# Side-chain changes in a minibinder against a bacterial transcription regulator

The target was a probable DNA-binding transcription regulator from Pseudomonadota, possibly a single domain of it.

Target sequence: MKPHPYGLASTVLYEEGFWIIAPVSHAHEDLKLLLKSQPFIRFDRRAWAGRTIERELRAMRLRVQTSMELDSQDAIIQMVSSGLGVSIIPLSEHQVVSMTTLAVEPFGMPQKTRRVVLLEREDRPLGRLAAALANALKAHVLHDKP

Starting binder sequence: GVKVTRVRIKAGMSIEERVEAVVDAIRRAFSESPSAAREIAETFKEEYAAVASPDDLKLPGEQEIVIVSN

Modelled complex:
């Protein structure tokens, strides 16, 4: 945590949790157990999310049976919603609360997360442009981490 | 692992060029989720259109926003 040589502008925190996802028909099941028994739709390990998931699966000693590997959150959601397997992906809380086709369970103990921060220099602000971006990020993110 | 996405805004850019530069940065920062990138970009464009002013072109020289992901 090294400060800039100038004052920092307020940062916008965009946070995503990593979630186990399954078809909504499994909503009352232990989804961690489903990871062991169902086809696993893997996030491409060349992507940042995929590398994070792979590292955590190894740390938890969870073995999965990969049936396909995709590099898009949207594509993975579509495949799982269609009943082709289960997966692990990052989701914002807004996405989690708005989904009706998926069952979700936190991945990790404590849940693995990633965050996005917007930084700008106080002495060189972009003004309304940066404010509009910050507002768009806030609209996408639920800010209530305990 | 840290992902860093930068957008530079130069003094000569039009308002439209500045908007597109930020939209491109959103697409890069959220390349793993095209639907999230589209939603954020559309919200950004709406938010900025509501408040944009010719005074935005008077901001000092080269400026930078940094999007940092842990």
């Amino acid at each position: 945590m090294k400060p800039h040589p100038y004052g920092l502008a307020s940062t916008v925190l965009y946070e995503e949790g990593f979630w186990i996802i399954a078809p909504v028909s499994h909503a009352h099941e232990d989804l961690k157990l489903l990871l062991k028994s169902q086809p696993f739709i893997r996030f491409d390990r060349r992507a940042w999310a995929g590398r994070t998931i792979e590292r955590e699966l190894r740390a938890m000693r969870l073995r999965v049976q990969t049936s396909m590997e995709l590099d898009s959150q949207d594509a993975i959601i579509q495949m799982v919603s269609s009943g082709l397997g289960v997966s692990i992906i990052p989701l914002s809380e807004h996405q989690v609360v708005s989904m009706t086709t998926l069952a979700v369970e936190p991945f990790g103990m404590p849940q693995k997360t990633r965050r996005v921060v917007l930084l700008e220099r106080e002495d060189r602000p972009l003004g309304r442009l940066a404010a509009a971006l910050a507002n768009a990020l806030k609209a996408h993110v639920l800010h209530d981490k305990p | 692992g840290v992902k860093v996405t930068r957008v530079r805004i130069k003094a000569g850019m039009s308002i439209e060029e500045r908007v597109e530069a930020v939209v491109d940065a959103i697409r890069r920062a959220f390349s793993e989720s095209p639907s999230a990138a589209r939603e954020i970009a559309e919200t950004f464009k709406e938010e900025y259109a509501a408040v944009a002013s010719p005074d935005d072109l008077k901001l000092p020289g080269e400026q930078e926003i940094v999007i940092v992901s842990n």

All structures and binding effects here are model predictions, and experiments might show otherwise.

## 1. E39Y

E39, in the binder's second helix, only grazed target H140. After E39Y, the binder showed a predicted gain in affinity over the starting design. The tyrosine lay against target H140 and H143, and binder F30 also reached H140, although binder S33 lost its hydrogen bond to target Q73. An aromatic ring probably offered the histidines a broader surface than glutamate had. This mutant became the parent, the design on which further changes were made and judged.

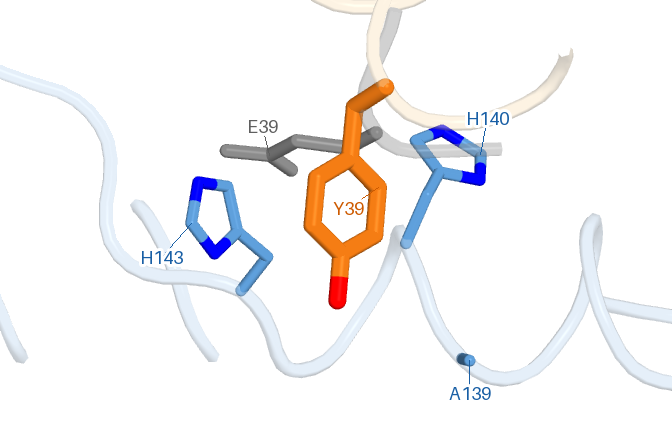
E39Y beside target A139, H140 and H143, with the old side chain gray, the new one orange and target residues blue. Here and below, any dashes link polar atoms that lie close in one sampled model; the text goes by what most predictions agree on, which may be fewer bonds.

## 2. V19I

V19, in the binder's first helix, had no lasting contact with the target. The V19I mutant was predicted to bind about as strongly as the parent. Isoleucine made no lasting contact either, so the extra carbon apparently had nothing to offer the interface. The parent was retained.

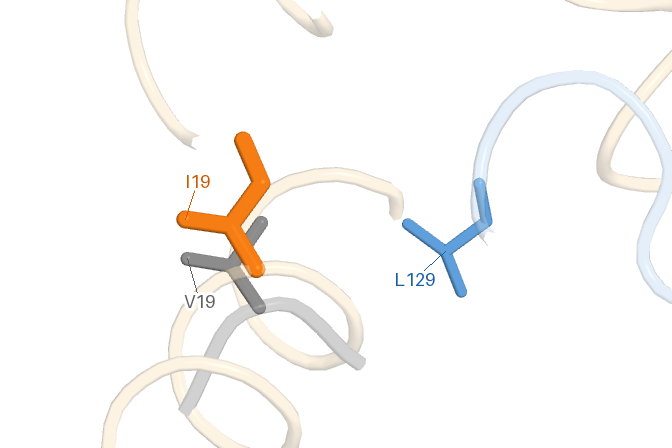
V19I near target L129.

## 3. E32Q + Y39F

Binder loop residue E32 lay against target F43 and A47, hydrogen-bonded to the backbone of W48, A49 and Q73, and formed a salt bridge with R114. Binder Y39 rested on the two histidines. The predicted consequence of E32Q + Y39F for complex formation was a loss.

Q32 kept F43 and the backbone bond to Q73 and met target D71, but gave up the other interactions. F39 touched target A139, H140 and K145. Removing a well-paired charge was a plausible cost, though the ring change could also have contributed.

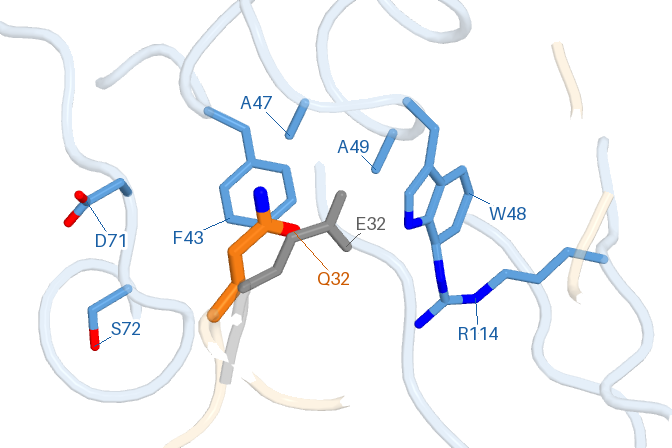
E32Q with target F43, A47, W48, A49, D71 and R114.

## 4. I40R

I40, in the binder's second helix, nestled against target A136, L137 and H140. After I40R, the binder was expected to hold the target far more loosely than the parent did. No reliable bound arrangement emerged. A long, charged side chain was probably hard to accommodate on this largely nonpolar helix face.

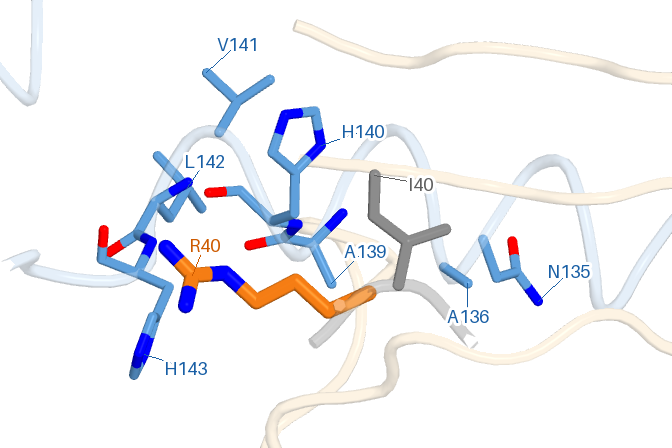
I40R laid onto the parent's pose, near target A136, A139 and H140.

## 5. I9D + Y48F

I9, in the binder's first strand, touched target L129, while Y48, in its second helix, covered target R128, L129 and A132. Together, I9D + Y48F greatly hindered predicted binding, leaving the complex poorly defined. Placing a carboxylate beside leucine seemed the harsher change, but the loss of the tyrosine hydroxyl was not tested separately.

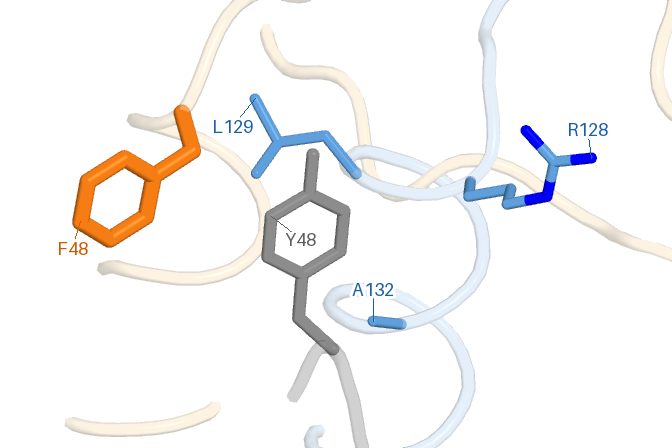
Y48F overlaid on the parent's pose, with target R128, L129 and A132.

## 6. D55K + I67Y

D55, in the binder's third helix, brushed target R128, and I67, in its second strand, met target L133. After D55K + I67Y, the binder showed a large loss in computed affinity and could not be placed with confidence. Lysine may have repelled the arginine, or tyrosine may have crowded the packing at L133.

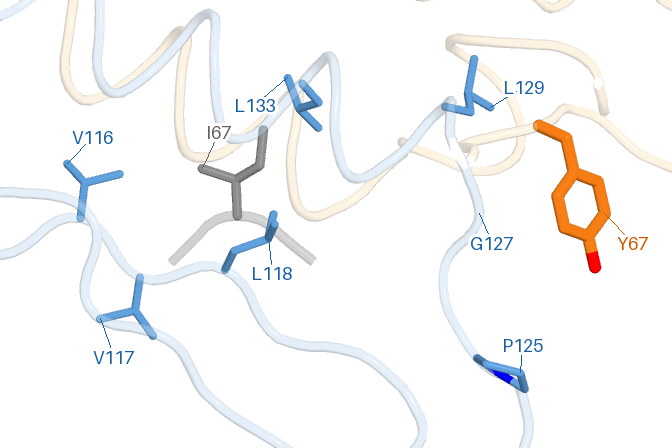
I67Y superimposed on the parent's pose, near target V116, V117, L118 and L133.

## 7. F30Y

F30, in the binder's first helix, sat against target Y14, L137 and H140. The F30Y mutant was predicted to bind far less strongly, and no dependable model of the complex resulted. The only addition was a hydroxyl, which suggested that the site lacked either room for it or a hydrogen-bonding partner.

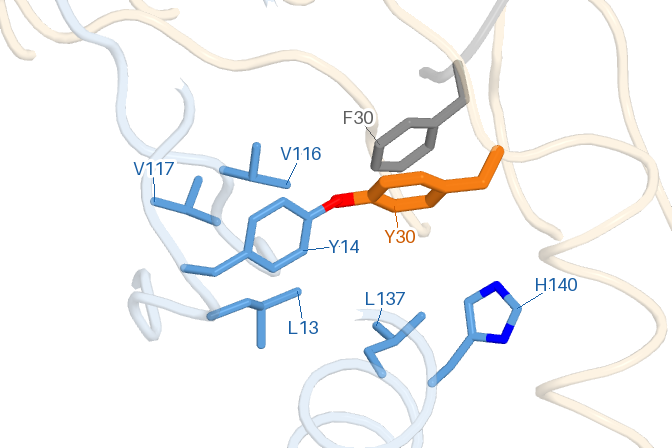
F30Y among target Y14, V116, L137 and H140.

## 8. Y48G + I65R

Binder Y48 covered target R128, L129 and A132, and I65, in the binder's second strand, lay among target L118, L126, A130 and L133. For complex formation, the modelled result of Y48G + I65R was a severe loss, with no convincing pose. Glycine removed a broad ring and could have loosened the helix, while arginine brought charge into a leucine-rich patch. Either might have sufficed.

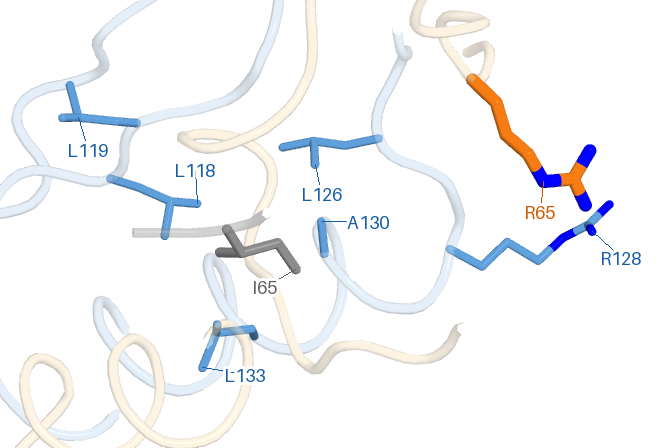
I65R laid onto the parent's pose, among target L118, L126, A130 and L133.

## 9. S14T + Y39S

Binder loop residue S14 made no persistent target contact, whereas Y39 leaned on target H140 and H143. After S14T + Y39S, the binder's predicted hold was looser than the parent's. Neither new residue engaged the target steadily, and binder F30 lost touch with H140. Serine's inability to reach the histidines was the likelier cause.

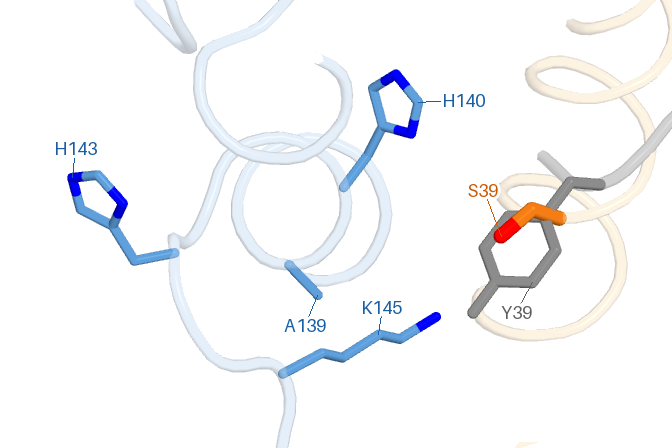
Y39S with target A139, H140, H143 and K145.

## 10. P34N + V66E

P34, in the binder's second helix, skimmed target S72 and D74. Binder strand residue V66 met target L119 through both backbone hydrogen bonding and packing. For this binder, P34N + V66E was predicted to hinder binding.

N34 gained a backbone hydrogen bond to D74. E66 kept the strand pairing but no longer packed against L119, and binder F30 left target H140. The lost nonpolar contact, or the loss of proline's rigidity, may have outweighed the new bond.

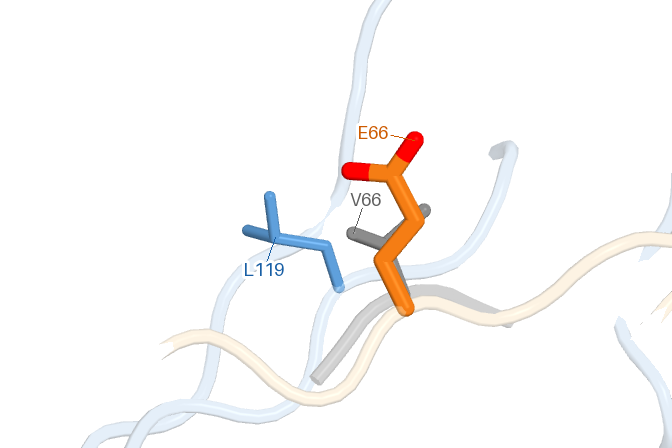
V66E beside target L119.

## 11. E32Y + A36E

Binder E32 anchored its loop around target F43, A47 to A49, Q73 and R114, while A36, in the second helix, grazed target H140 and K145. After E32Y + A36E, predicted affinity fell below the parent's.

Y32 hydrogen-bonded to target E16 and R114 but lacked the salt bridge and the bonds to the W48 and A49 backbone. E36 bonded to target S92, Q95 and H140, yet sat near the like-charged E16. Binder Y39 also lost target H143. The new hydrogen bonds apparently failed to make up for poorer charge pairing and displaced contacts.

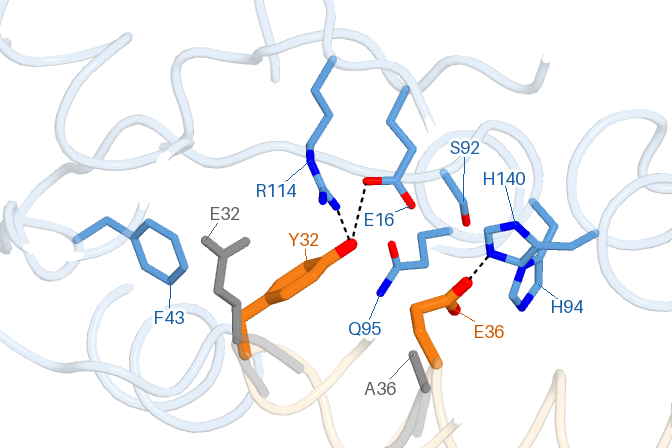
E32Y + A36E with target E16, F43, S92, Q95, R114 and H140.

## 12. V22A + F44H

V22 and F44, from the binder's first and second helices, both touched target L129 and L133, and F44 also reached A132. The V22A + F44H mutant was expected to bind much less strongly, and its position on the target was unresolved. One side chain had shrunk and the other had become polar, probably undermining the same hydrophobic patch from both sides.

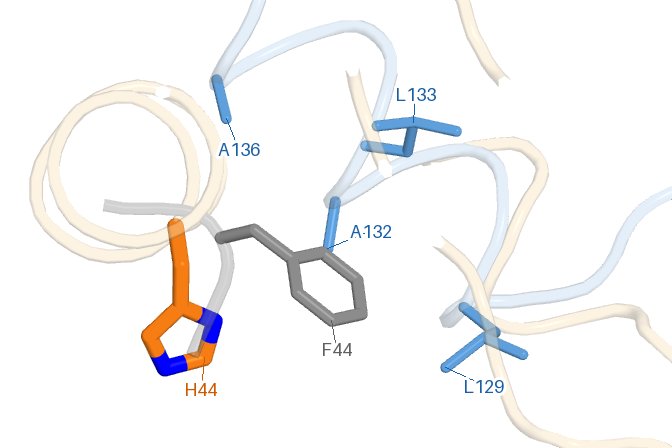
F44H overlaid on the parent's pose, with target L129, A132, L133 and A136.

## 13. K3Q + Y39E

K3, in the binder's first strand, rested on target W48, and binder Y39 on target H140 and H143. The computed effect of K3Q + Y39E on complex formation was a loss. Q3 still touched W48. E39 hydrogen-bonded to H140 but did not reach H143, and binder F30 withdrew from H140. This agreed with the first mutant in favoring tyrosine over glutamate, although K3Q may have shared the cost.

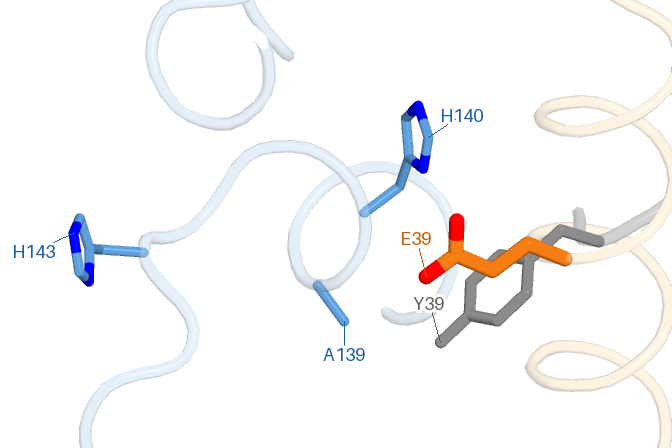
Y39E near target A139, H140 and H143.

## 14. P34H + N70E

Binder P34 lightly touched target S72 and D74, and the binder's terminal N70 paired backbone to backbone with target R115. After P34H + N70E, the binder was predicted to hold on more loosely than the parent.

H34 only brushed D74, while E70 kept the pairing and added a salt bridge to R115. Binder S69 gained contact with target W48, and binder F30 lost H140. These contacts did not clearly explain the decline.

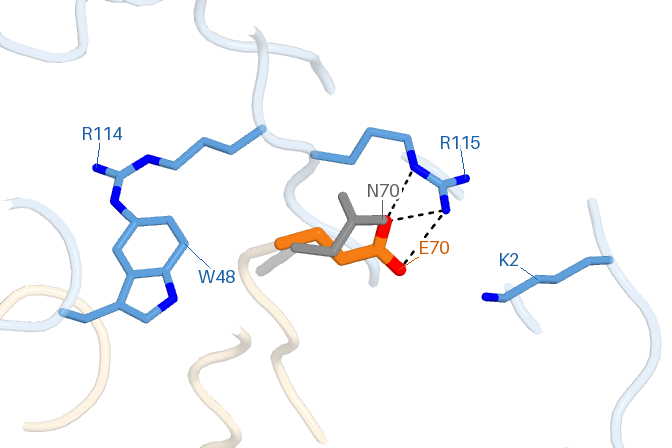
N70E with target W48, R114 and R115.

## 15. Y39F

Binder Y39 lay against target H140 and H143. On its own, Y39F hindered predicted binding. Phenylalanine retained both histidines and added target A139, though binder F30 again lost H140. A ring alone thus fell short of tyrosine. The hydroxyl may have suited these polar surroundings, but no specific hydrogen bond accounted for the preference.

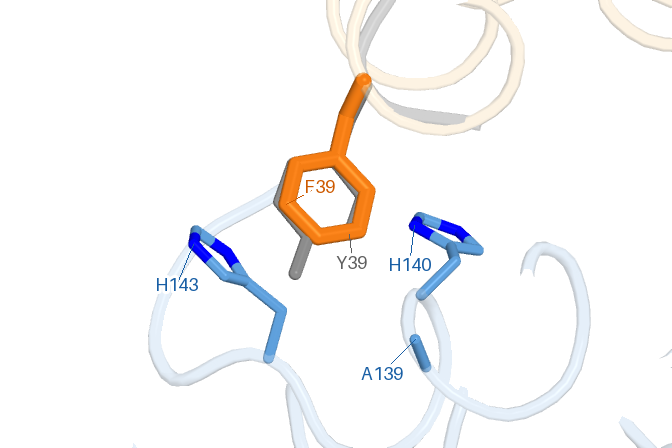
Y39F against target A139, H140 and H143.

## 16. S31G + S69D

Binder loop residue S31 grazed target D71, and S69, in the second strand, grazed target W48, R115 and V116. After S31G + S69D, the binder showed a large predicted gain in affinity over the parent.

G31 had no stable target contact. D69 formed a salt bridge with target R55, hydrogen-bonded to T52 and lay against K112. The strand pairing also slid by two residues: binder E64 now paired with target L119, and binder V66 with target V117. Binder F30 gave up target Y14 and H140, so those contacts were dispensable in this arrangement.

Aspartate probably secured the strand's end among basic residues, while glycine may have eased the loop's geometry. Their contributions were not separated. Both were carried forward, with Y39, as the new parent.

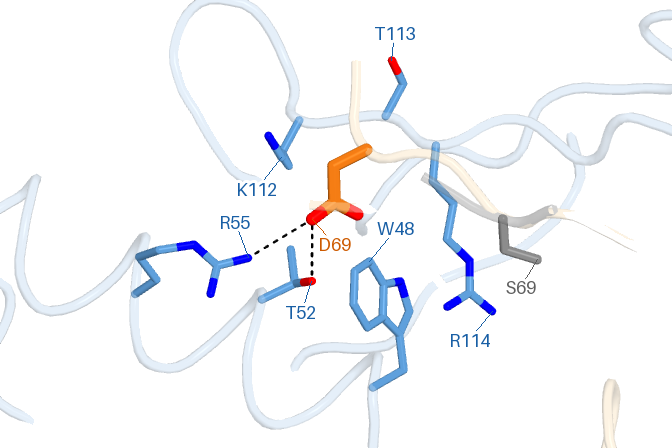
S69D with target T52, R55 and K112, the earlier binder laid onto the mutant's pose.

## 17. F44D + E64K

Binder F44 covered target L129, A132 and L133, and binder E64 paired with the backbone of target L119. The F44D + E64K mutant was predicted to bind far less strongly, with no trustworthy bound structure. Lysine could in principle preserve a backbone bond, so aspartate in the hydrophobic patch was the stronger suspect, though the charge reversal could not be excluded.

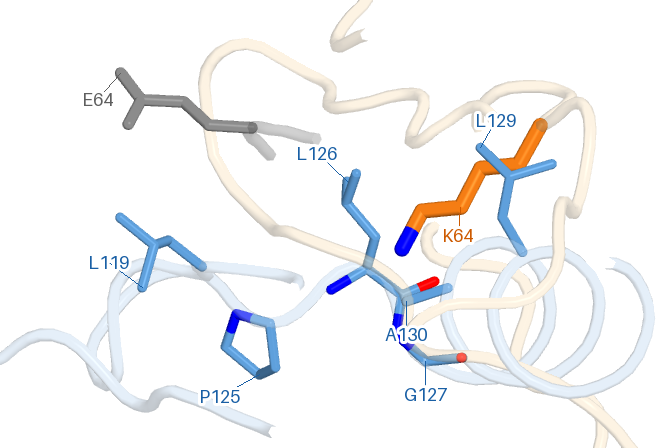
E64K superimposed on the parent's pose, near target L119, P125 and L126.

## 18. K3L + P34N

Binder K3 lay on target W48, and binder P34 skimmed target S72 and D74. The predicted consequence of K3L + P34N was a loss in complex formation.

The binder shifted on the target. L3 made a backbone hydrogen bond to target R51, and N34 touched target S72 and bonded to the Q73 backbone. Binder V4, A29 and F30 gathered at W48, while binder E32 lost target F43 and A47, and binder R18 lost target L129. The new contacts apparently did not repay the disturbance.

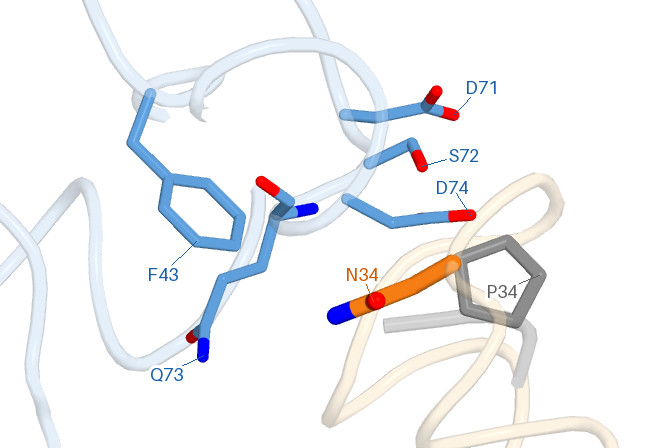
P34N with target S72, Q73 and D74.

## 19. Y39E + Y48L

Binder Y39 rested on target H140 and H143, and binder Y48 on target R128, L129 and A132. After Y39E + Y48L, the binder's modelled hold was far looser than the parent's, and no credible pose remained. Earlier designs with E39 had still docked, which pointed to Y48L or the combination. Leucine may have been too small to replace the ring.

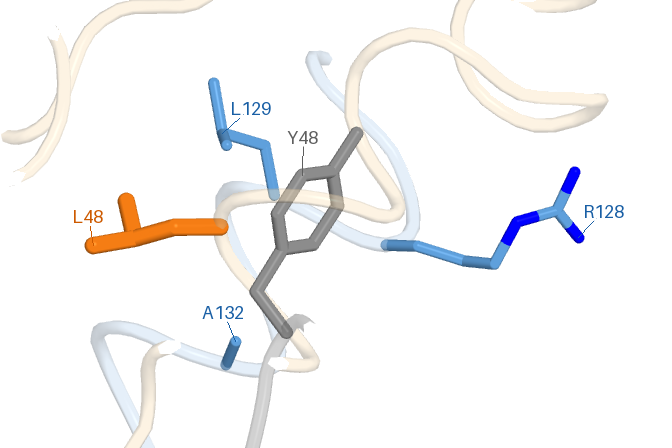
Y48L laid onto the parent's pose, with target R128, L129 and A132.

## What the predictions favored

The best design carried S31G + E39Y + S69D. It had a confidently modelled interface and was predicted to bind far better than the starting design.

Final binder sequence: GVKVTRVRIKAGMSIEERVEAVVDAIRRAFGESPSAARYIAETFKEEYAAVASPDDLKLPGEQEIVIVDN

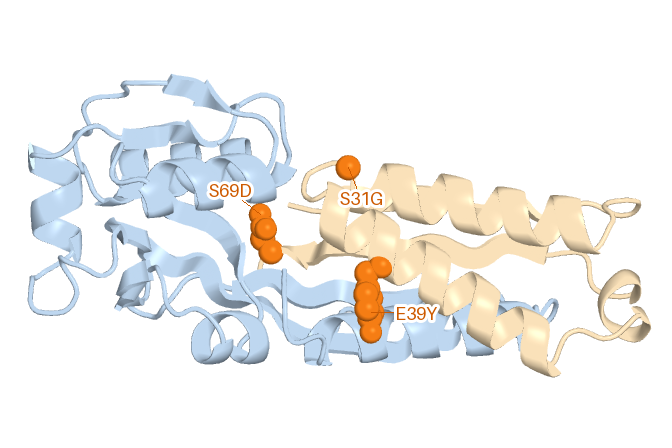
The final complex, with the target pale blue, the binder pale orange and the changed side chains as orange spheres.

The predictions favored nonpolar cover for the target helix bearing L129, A132, L133, A136 and L137. Binder I9, V22, I26, F30, I40, F44 and I65 supplied it, with Y48 spanning the edge by target R128. At target H140 and H143, tyrosine was preferred at binder position 39 over the other residues tried.

Around this core, the favored design placed acids against target arginines: E32 with R114, D56 with R128 and D69 with R55, the last accompanied by glycine at binder position 31. Binder residues 64 to 70 paired along the target strand from L119 to T113, with V66 adding nonpolar contact.

The predictions argued most strongly against charge at binder position 40 and a hydroxyl on F30. Polar or smaller replacements elsewhere in the core, and replacements of K3, E32, P34 or Y48, also fared poorly, though only paired changes tested them. An added hydrogen bond or salt bridge was no guarantee of a predicted gain, especially when existing packing was given up for it.